Biochemist: The target is the cyclic-phosphate processing Receiver domain-containing protein from Campylobacterales: MRCMEWKLYLDDIRTPKDPTFVISRTVKDAQNLILTCGVPMFISFDHDLGMDNTLKVHPSGYDFAKWLVEMDMDGIISIPKNFTFIVHSANPVGAENIRIYLHTYMEFKYNEVKAQ

The starting nanobody, numbered sequentially along its chain, is: DVQLVESGGGLVQAGGSLRLSCAASGFTVSDYFMYWGRQAPGKGREWVSGIGSLRSSTAYASSVKGRFTISRDNAKNTLYLQMNNLKPEDTALYYCVKIGLNPNSDTPRRGTYAYWGQGTQVTVSS

Predicted complex (target, then binder):
């Protein structure tokens, strides 16, 4: 069953002021929501998502961006044409990695389709 | 230092085949999203094909799908593009691209977030 249009805020600690965001504290939770409800029309990414109880670093927002793109490439999920995002992370390398990764892919996917 | 060296281009008649190689050094190819782009004279850069680091997922521009195949050989740290049934409109400078930096070890000062090789020319005669 697909959910209505929705917005995702990915952050291990912070909560957005806009109450319409669905909040995920880990990449795994975000992935499960997407597999259940489809890709949200908007994502606000953090990069650094803390550590688990064994002091291992959780998968990052960049790892999540990679998953989104490759699941779309495989046809398992579908990133909508109106999809947009921001990165609210203070990690400059991580934030720019997410931006260039997603912008490069979305330009390919929809710029090529639009050019037909 | 990151280095990408493309090879395998040349002059080929329409309907022919070429295999391009991108030998990488300074990083492990399988850890990054890698793609082939091309640029024809007087035209902008065109994304051709990419391969992901997580699932090895592949994608192709519609103009090359079914004719081109991206792959990599992790032992040789090399990205490939097999190009079959070549057409004159495939004539371009082909280059490989590495996307992203390691957030835990790289600094933004030295990082371009996309590294390009110099390219290899493919010319398809009619």
């Amino acid at each position: 069953m697909r959910c209505m249009e929705w917005k995702l805020y990915l952050d291990d600690i912070r909560t957005p002021k806009d109450p319409t965001f669905v909040i995920s504290r880990t990449v795994k939770d975000a992935q499960n929501l997407i597999l259940t409800c489809g890709v949200p029309m908007f994502i606000s990414f953090d990069h650094d998502l803390g550590m688990d109880n064994t002091l291992k670093v959780h998968p990052s927002g960049y790892d999540f961006a990679k998953w989104l793109v490759e699941m779309d490439m495989d046809g398992i999920i579908s990133i909508p044409k109106n999809f947009t995002f921001i990165v609210h992370s203070a990690n400059p390398v991580g934030a720019e990695n997410i931006r260039i990764y997603l912008h490069t892919y979305m330009e390919f996917k929809y710029n090529e389709v639009k050019a037909q | 230092d990151v280095q990408l060296v493309e090879s395998g281009g040349g002059l080929v008649q329409a309907g022919g085949s070429l295999r391009l190689s991108c030998a990488a050094s300074g990083f492990t190819v399988s850890d990054y999203f890698m793609y082939w782009g091309r640029q024809a004279p007087g035209k902008g850069r065109e994304w051709v094909s990419g391969i992901g680091s997580l699932r090895s997922s592949t994608a192709y521009a519609s103009s090359v799908k079914g004719r081109f195949t991206i792959s990599r050989d992790n032992a040789k740290n090399t990205l490939y593009l097999q190009m079959n049934n070549l057409k004159p409109e495939d004539t371009a400078l082909y280059y490989c691209v590495k996307i992203g930096l390691n957030p835990n070890s790289d600094t933004p000062r030295r990082g371009t977030y996309a590294y390009w090789g110099q390219g290899t020319q493919v010319t398809v005669s009619s």

Structural biologist: All structures and binding effects discussed here are computed, and none is measured.

Biochemist: The first trial is G52->L + L101->V. What do those binder residues touch?

Structural biologist: G52 in CDR2 grazes target E70. L101 in CDR3 rests on target V93, and its backbone hydrogen-bonds to target N97. The pair ranks far lower than the start, which remains our template, the best design so far. No reliable binding pose emerges. Leucine may crowd a spot that only suits glycine, but this trial cannot separate the two substitutions.

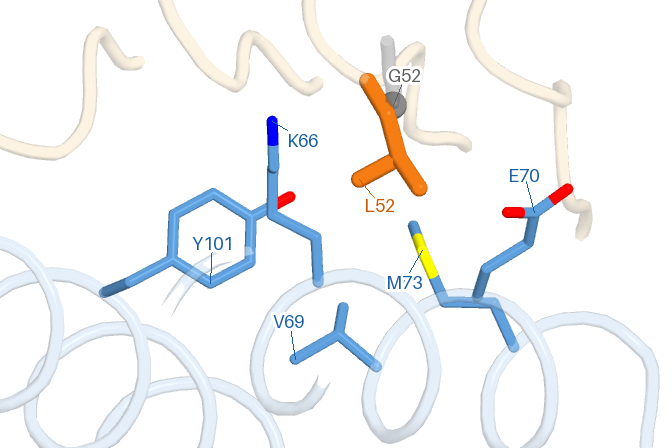
G52->L is shown near target K66, V69, E70, M73 and Y101, with the old side chain gray, the new one orange and target residues blue. These views use one predicted model apiece and draw its polar contacts as dashes; the text follows the consensus of the predictions, so the two can differ.

Biochemist: What about S53->D in CDR2?

Structural biologist: The serine's backbone hydrogen-bonds to target E70. The variant ranks about level with the template and is not kept. Aspartate retains that bond, lies against target K66 in a salt bridge and hydrogen-bonds to target Y101. It also brings negative charge close to E70, which may cancel those gains.

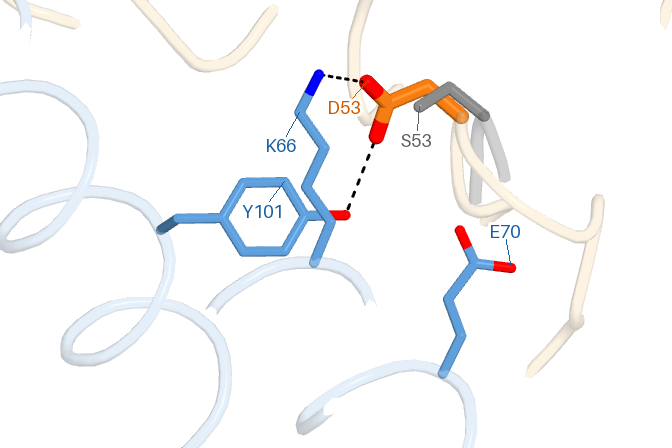
S53->D is shown with target K66, E70 and Y101.

Biochemist: And its neighbour, with L54->A?

Structural biologist: L54 lies against target W67 and makes another backbone hydrogen bond to E70. Alanine is predicted to be severely damaging, and the complex can no longer be modelled with confidence. A methyl group probably cannot replace leucine's hydrophobic contact with the tryptophan ring.

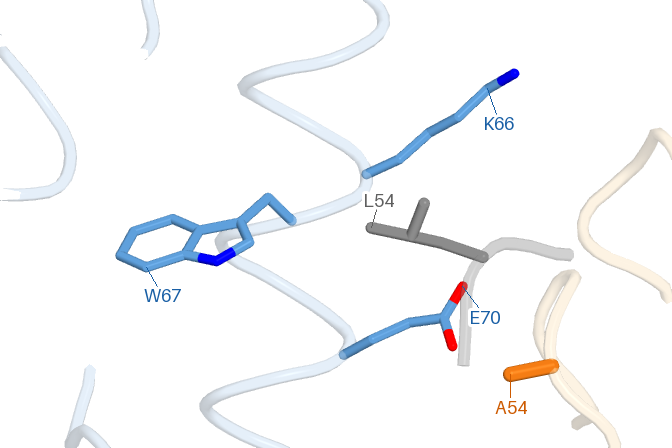
L54->A, laid onto the template's pose, is shown with target K66, W67 and E70.

Biochemist: How does S57->E fare?

Structural biologist: This CDR2 serine hydrogen-bonds to target E70 through both backbone and side chain, bonds to target D74, and nestles against E70 and M73. Glutamate ranks far lower, with no dependable pose. It likely puts a longer, negative side chain between two target acids, where a small hydroxyl fits well.

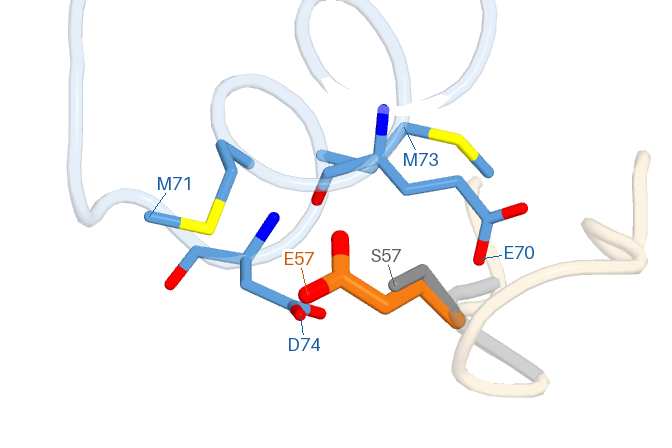
S57->E, overlaid on the template's pose, appears with target E70, M71, M73 and D74.

Biochemist: What does L101->V do by itself?

Structural biologist: Again, the leucine touches target V93 and bonds through its backbone to N97. Valine is predicted to be advantageous and joins the template. It keeps the backbone bond but gives up the V93 contact, so the contacts don't explain the gain. Perhaps the shorter, branched side chain helps the loop settle. The result also points to G52->L as the likely problem in the first trial.

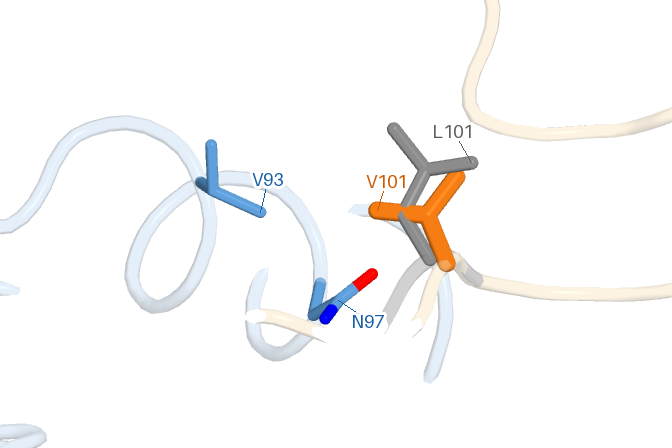
L101->V is shown beside target V93 and N97.

Biochemist: Staying in CDR3, what about I99->S?

Structural biologist: I99 sits against target I100 and Y101. With serine the design ranks much lower, and its placement on the target becomes uncertain. A small polar group presumably leaves that hydrophobic patch poorly covered.

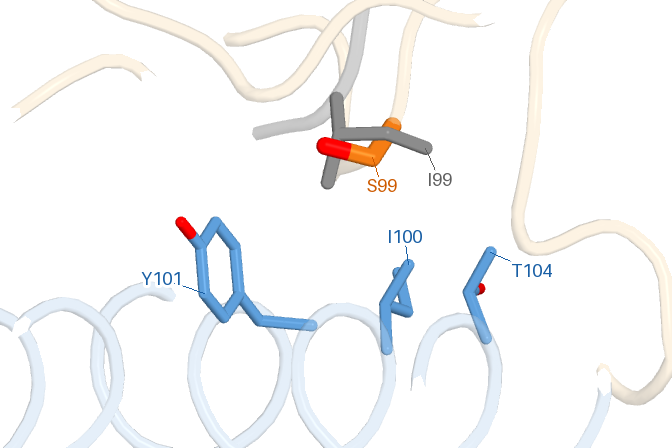
I99->S is shown with target I100, Y101 and T104.

Biochemist: Next is R55->G + D106->G.

Structural biologist: R55 in CDR2 forms a salt bridge with target D74, leans on E70 and M71, and hydrogen-bonds to E70 through its backbone. D106 in CDR3 has no stable contact with the target. Together the substitutions are predicted to be very damaging, leaving no trustworthy pose. Losing the salt bridge is a plausible cause, but either glycine could also loosen its loop.

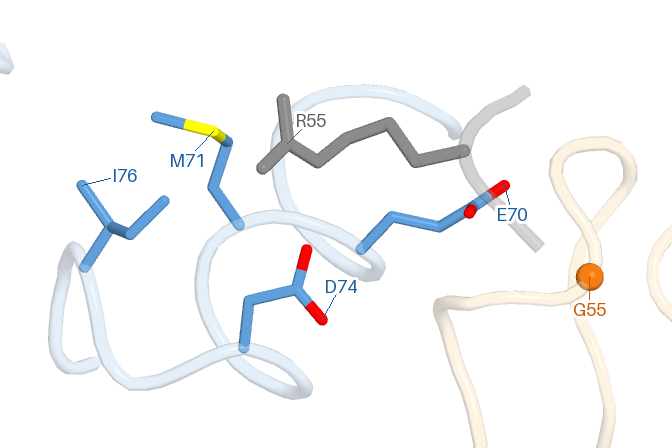
R55->G, placed on the template's pose, is shown with target E70, M71, D74 and I76.

Biochemist: And F33->W + Y113->D?

Structural biologist: F33 in CDR1 contacts target M73 and Y101, while Y113 in CDR3 now spreads over target V93, E96, N97 and I100. This design ranks far below the template. Its pose shifts: tryptophan additionally reaches target T104 and Y105, aspartate makes no lasting contact, and binder Y35 loses touch with T104. The larger ring may displace the binder, or the acid may be repelled by E96. Neither substitution can be singled out.

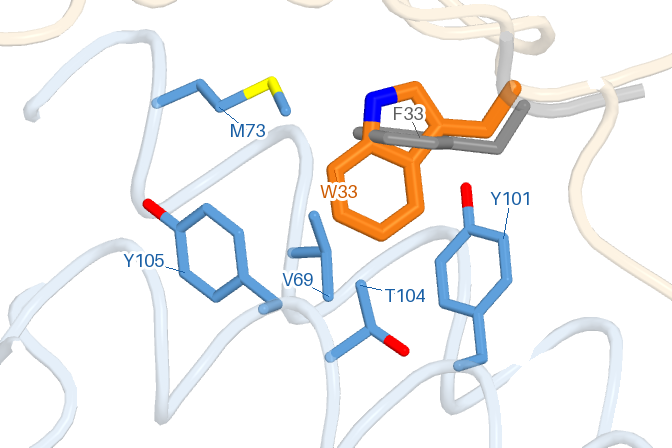
F33->W is shown among target V69, M73, Y101, T104 and Y105.

Biochemist: What happens with Y113->W?

Structural biologist: It replaces the same tyrosine lying across target V93, E96, N97 and I100. The variant ranks lower, so tyrosine stays. Tryptophan touches those same residues, leaving no obvious explanation, though its bulkier ring may fit less comfortably.

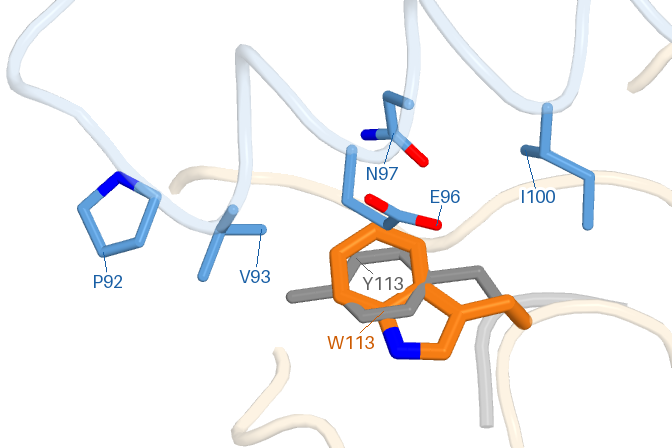
Y113->W is shown with target P92, V93, E96, N97 and I100.

Biochemist: How about S53->D + R110->P?

Structural biologist: S53 has its backbone bond to target E70, and R110 in CDR3 makes no persistent target contact. The combination ranks higher, and both substitutions enter the template alongside V101. Aspartate again pairs with target K66 and bonds to Y101 and E70, still near the latter's charge. Proline has no steady contact either, and binder R55 no longer rests on target M71. Since S53->D alone made little difference on the earlier template, proline may help by stiffening CDR3. But it is never tried alone, so the credit belongs to the pair.

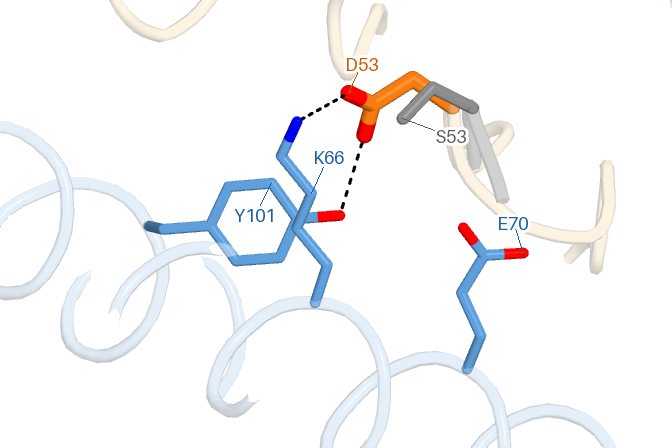
S53->D is shown in this variant with target K66, E70 and Y101.

Biochemist: What does I51->T do?

Structural biologist: I51, at the base of CDR2, has no consistent contact with the target. Threonine is predicted to be highly damaging, and no convincing pose is found. Target contacts cannot account for that. The isoleucine may brace CDR2 from within the nanobody, a role a smaller, more polar residue would fill poorly.

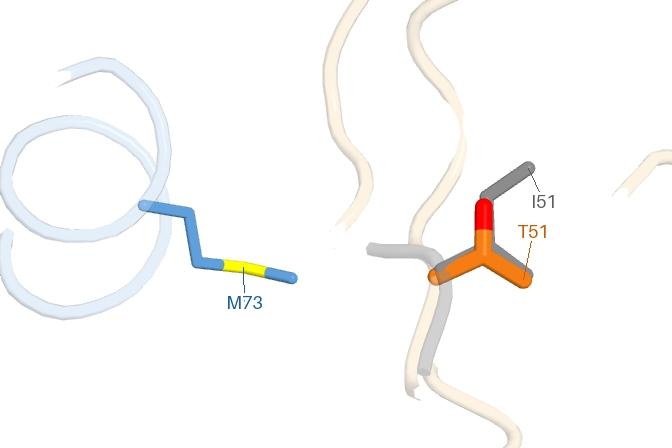
I51->T, superimposed on the template's pose, is shown near target M73.

Biochemist: Then P108->V + Y113->F?

Structural biologist: P108 in CDR3 touches target V93, and Y113 still covers V93, E96, N97 and I100. The pair is predicted to be tolerated, with no real gain, so the template stands. Both new residues keep their predecessors' contacts, suggesting that the ring at binder position 113 matters more than its hydroxyl.

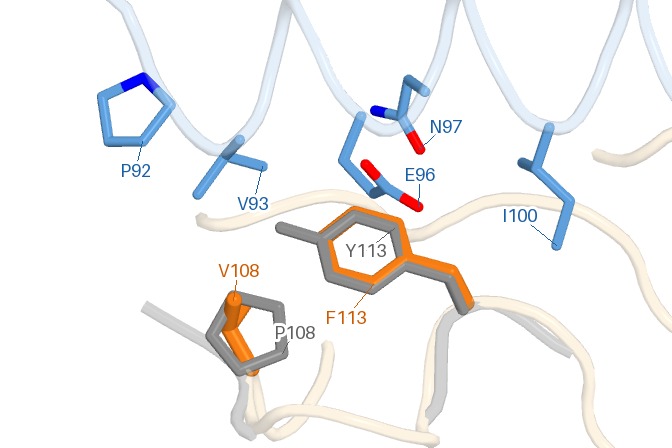
P108->V + Y113->F is shown with target P92, V93, E96, N97 and I100.

Biochemist: And P108->V alone?

Structural biologist: That replaces only the proline against target V93. The ranking is essentially unchanged, and proline stays. Valine meets V93 too, so either compact nonpolar side chain seems to serve. By inference, the phenylalanine in the previous trial is roughly neutral as well.

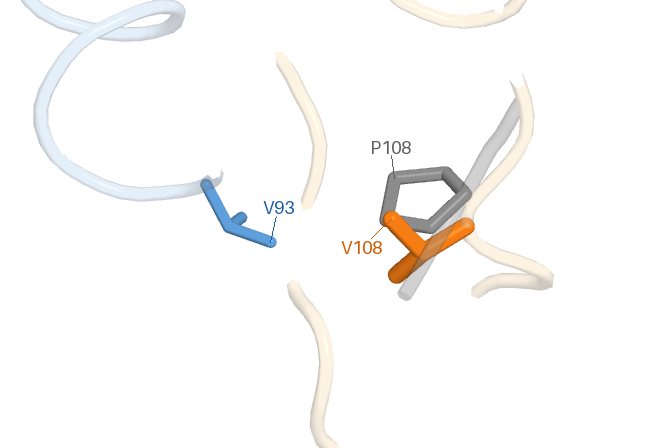
P108->V is shown next to target V93.

Biochemist: What about Y113->R?

Structural biologist: The tyrosine's partners include target E96, along with V93, N97 and I100. Arginine ranks far lower. It retains only the I100 contact and forms no salt bridge with E96. This surface appears to favor a flat ring of moderate size over a flexible, charged chain.

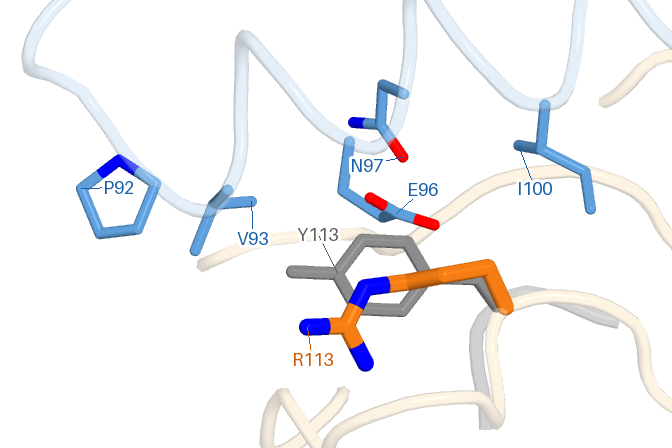
Y113->R is shown with target P92, V93, E96, N97 and I100.

Biochemist: How does N102->P + A114->L turn out?

Structural biologist: Both are in CDR3, where N102 brushes target V93 and A114 only just reaches target I100. The design ranks about the same and is not adopted. Proline lightly touches V93 and N97, and leucine makes fuller contact with I100. These peripheral contacts may add little, or the two effects may offset each other.

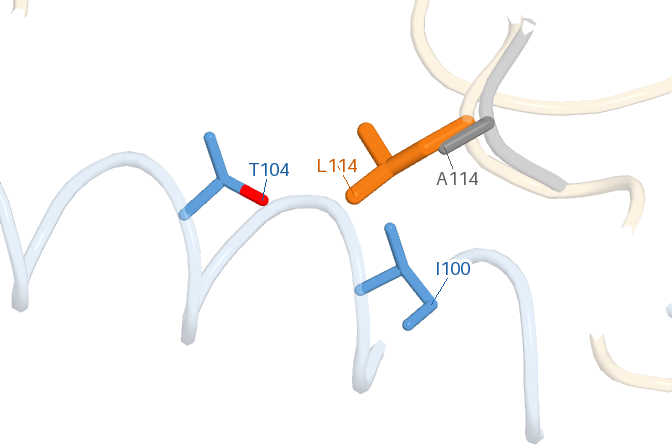
A114->L is shown with target I100 and T104.

Biochemist: Which design is best overall?

Structural biologist: The template carrying S53->D + L101->V + R110->P, which ranks far higher than the start and has a confidently predicted interface. Its sequence is: DVQLVESGGGLVQAGGSLRLSCAASGFTVSDYFMYWGRQAPGKGREWVSGIGDLRSSTAYASSVKGRFTISRDNAKNTLYLQMNNLKPEDTALYYCVKIGVNPNSDTPRPGTYAYWGQGTQVTVSS

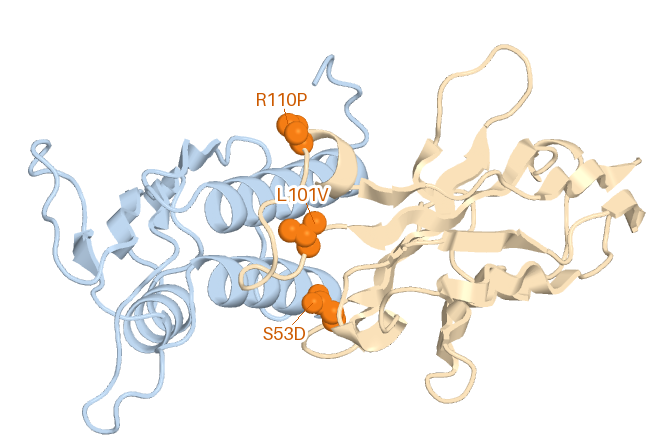
The whole final complex is shown with the target pale blue, the binder pale orange and side chains that differ from the start as orange spheres.

Biochemist: So what does this target want from a binder?

Structural biologist: The predictions favor a CDR2 that wraps target E70 in backbone hydrogen bonds from binder positions 53 to 57. That loop does best with hydrophobic L54 against target W67 and small, polar S57 between target E70 and D74. Binder R55 supplies a positive charge for D74, and binder D53 pairs with target K66, though its benefit appears only alongside P110.

The target's neighbouring helical surface favors nonpolar and aromatic partners. Binder F33 covers target M73 and Y101, and binder I99 covers I100, Y101 and T104. Binder Y35 also meets T104, while W47 and A59 meet target F108. Binder position 113 suits tyrosine or phenylalanine, 108 accepts proline or valine, and 101 prefers valine to leucine.

The models argue against shrinking binder L54, making I51 or I99 smaller and polar, placing glutamate at 57, or putting tryptophan or arginine at 113. Bulk at 52, glycine at 55 or 106, tryptophan at 33 and aspartate at 113 are also suspect, although each appears only in a pair.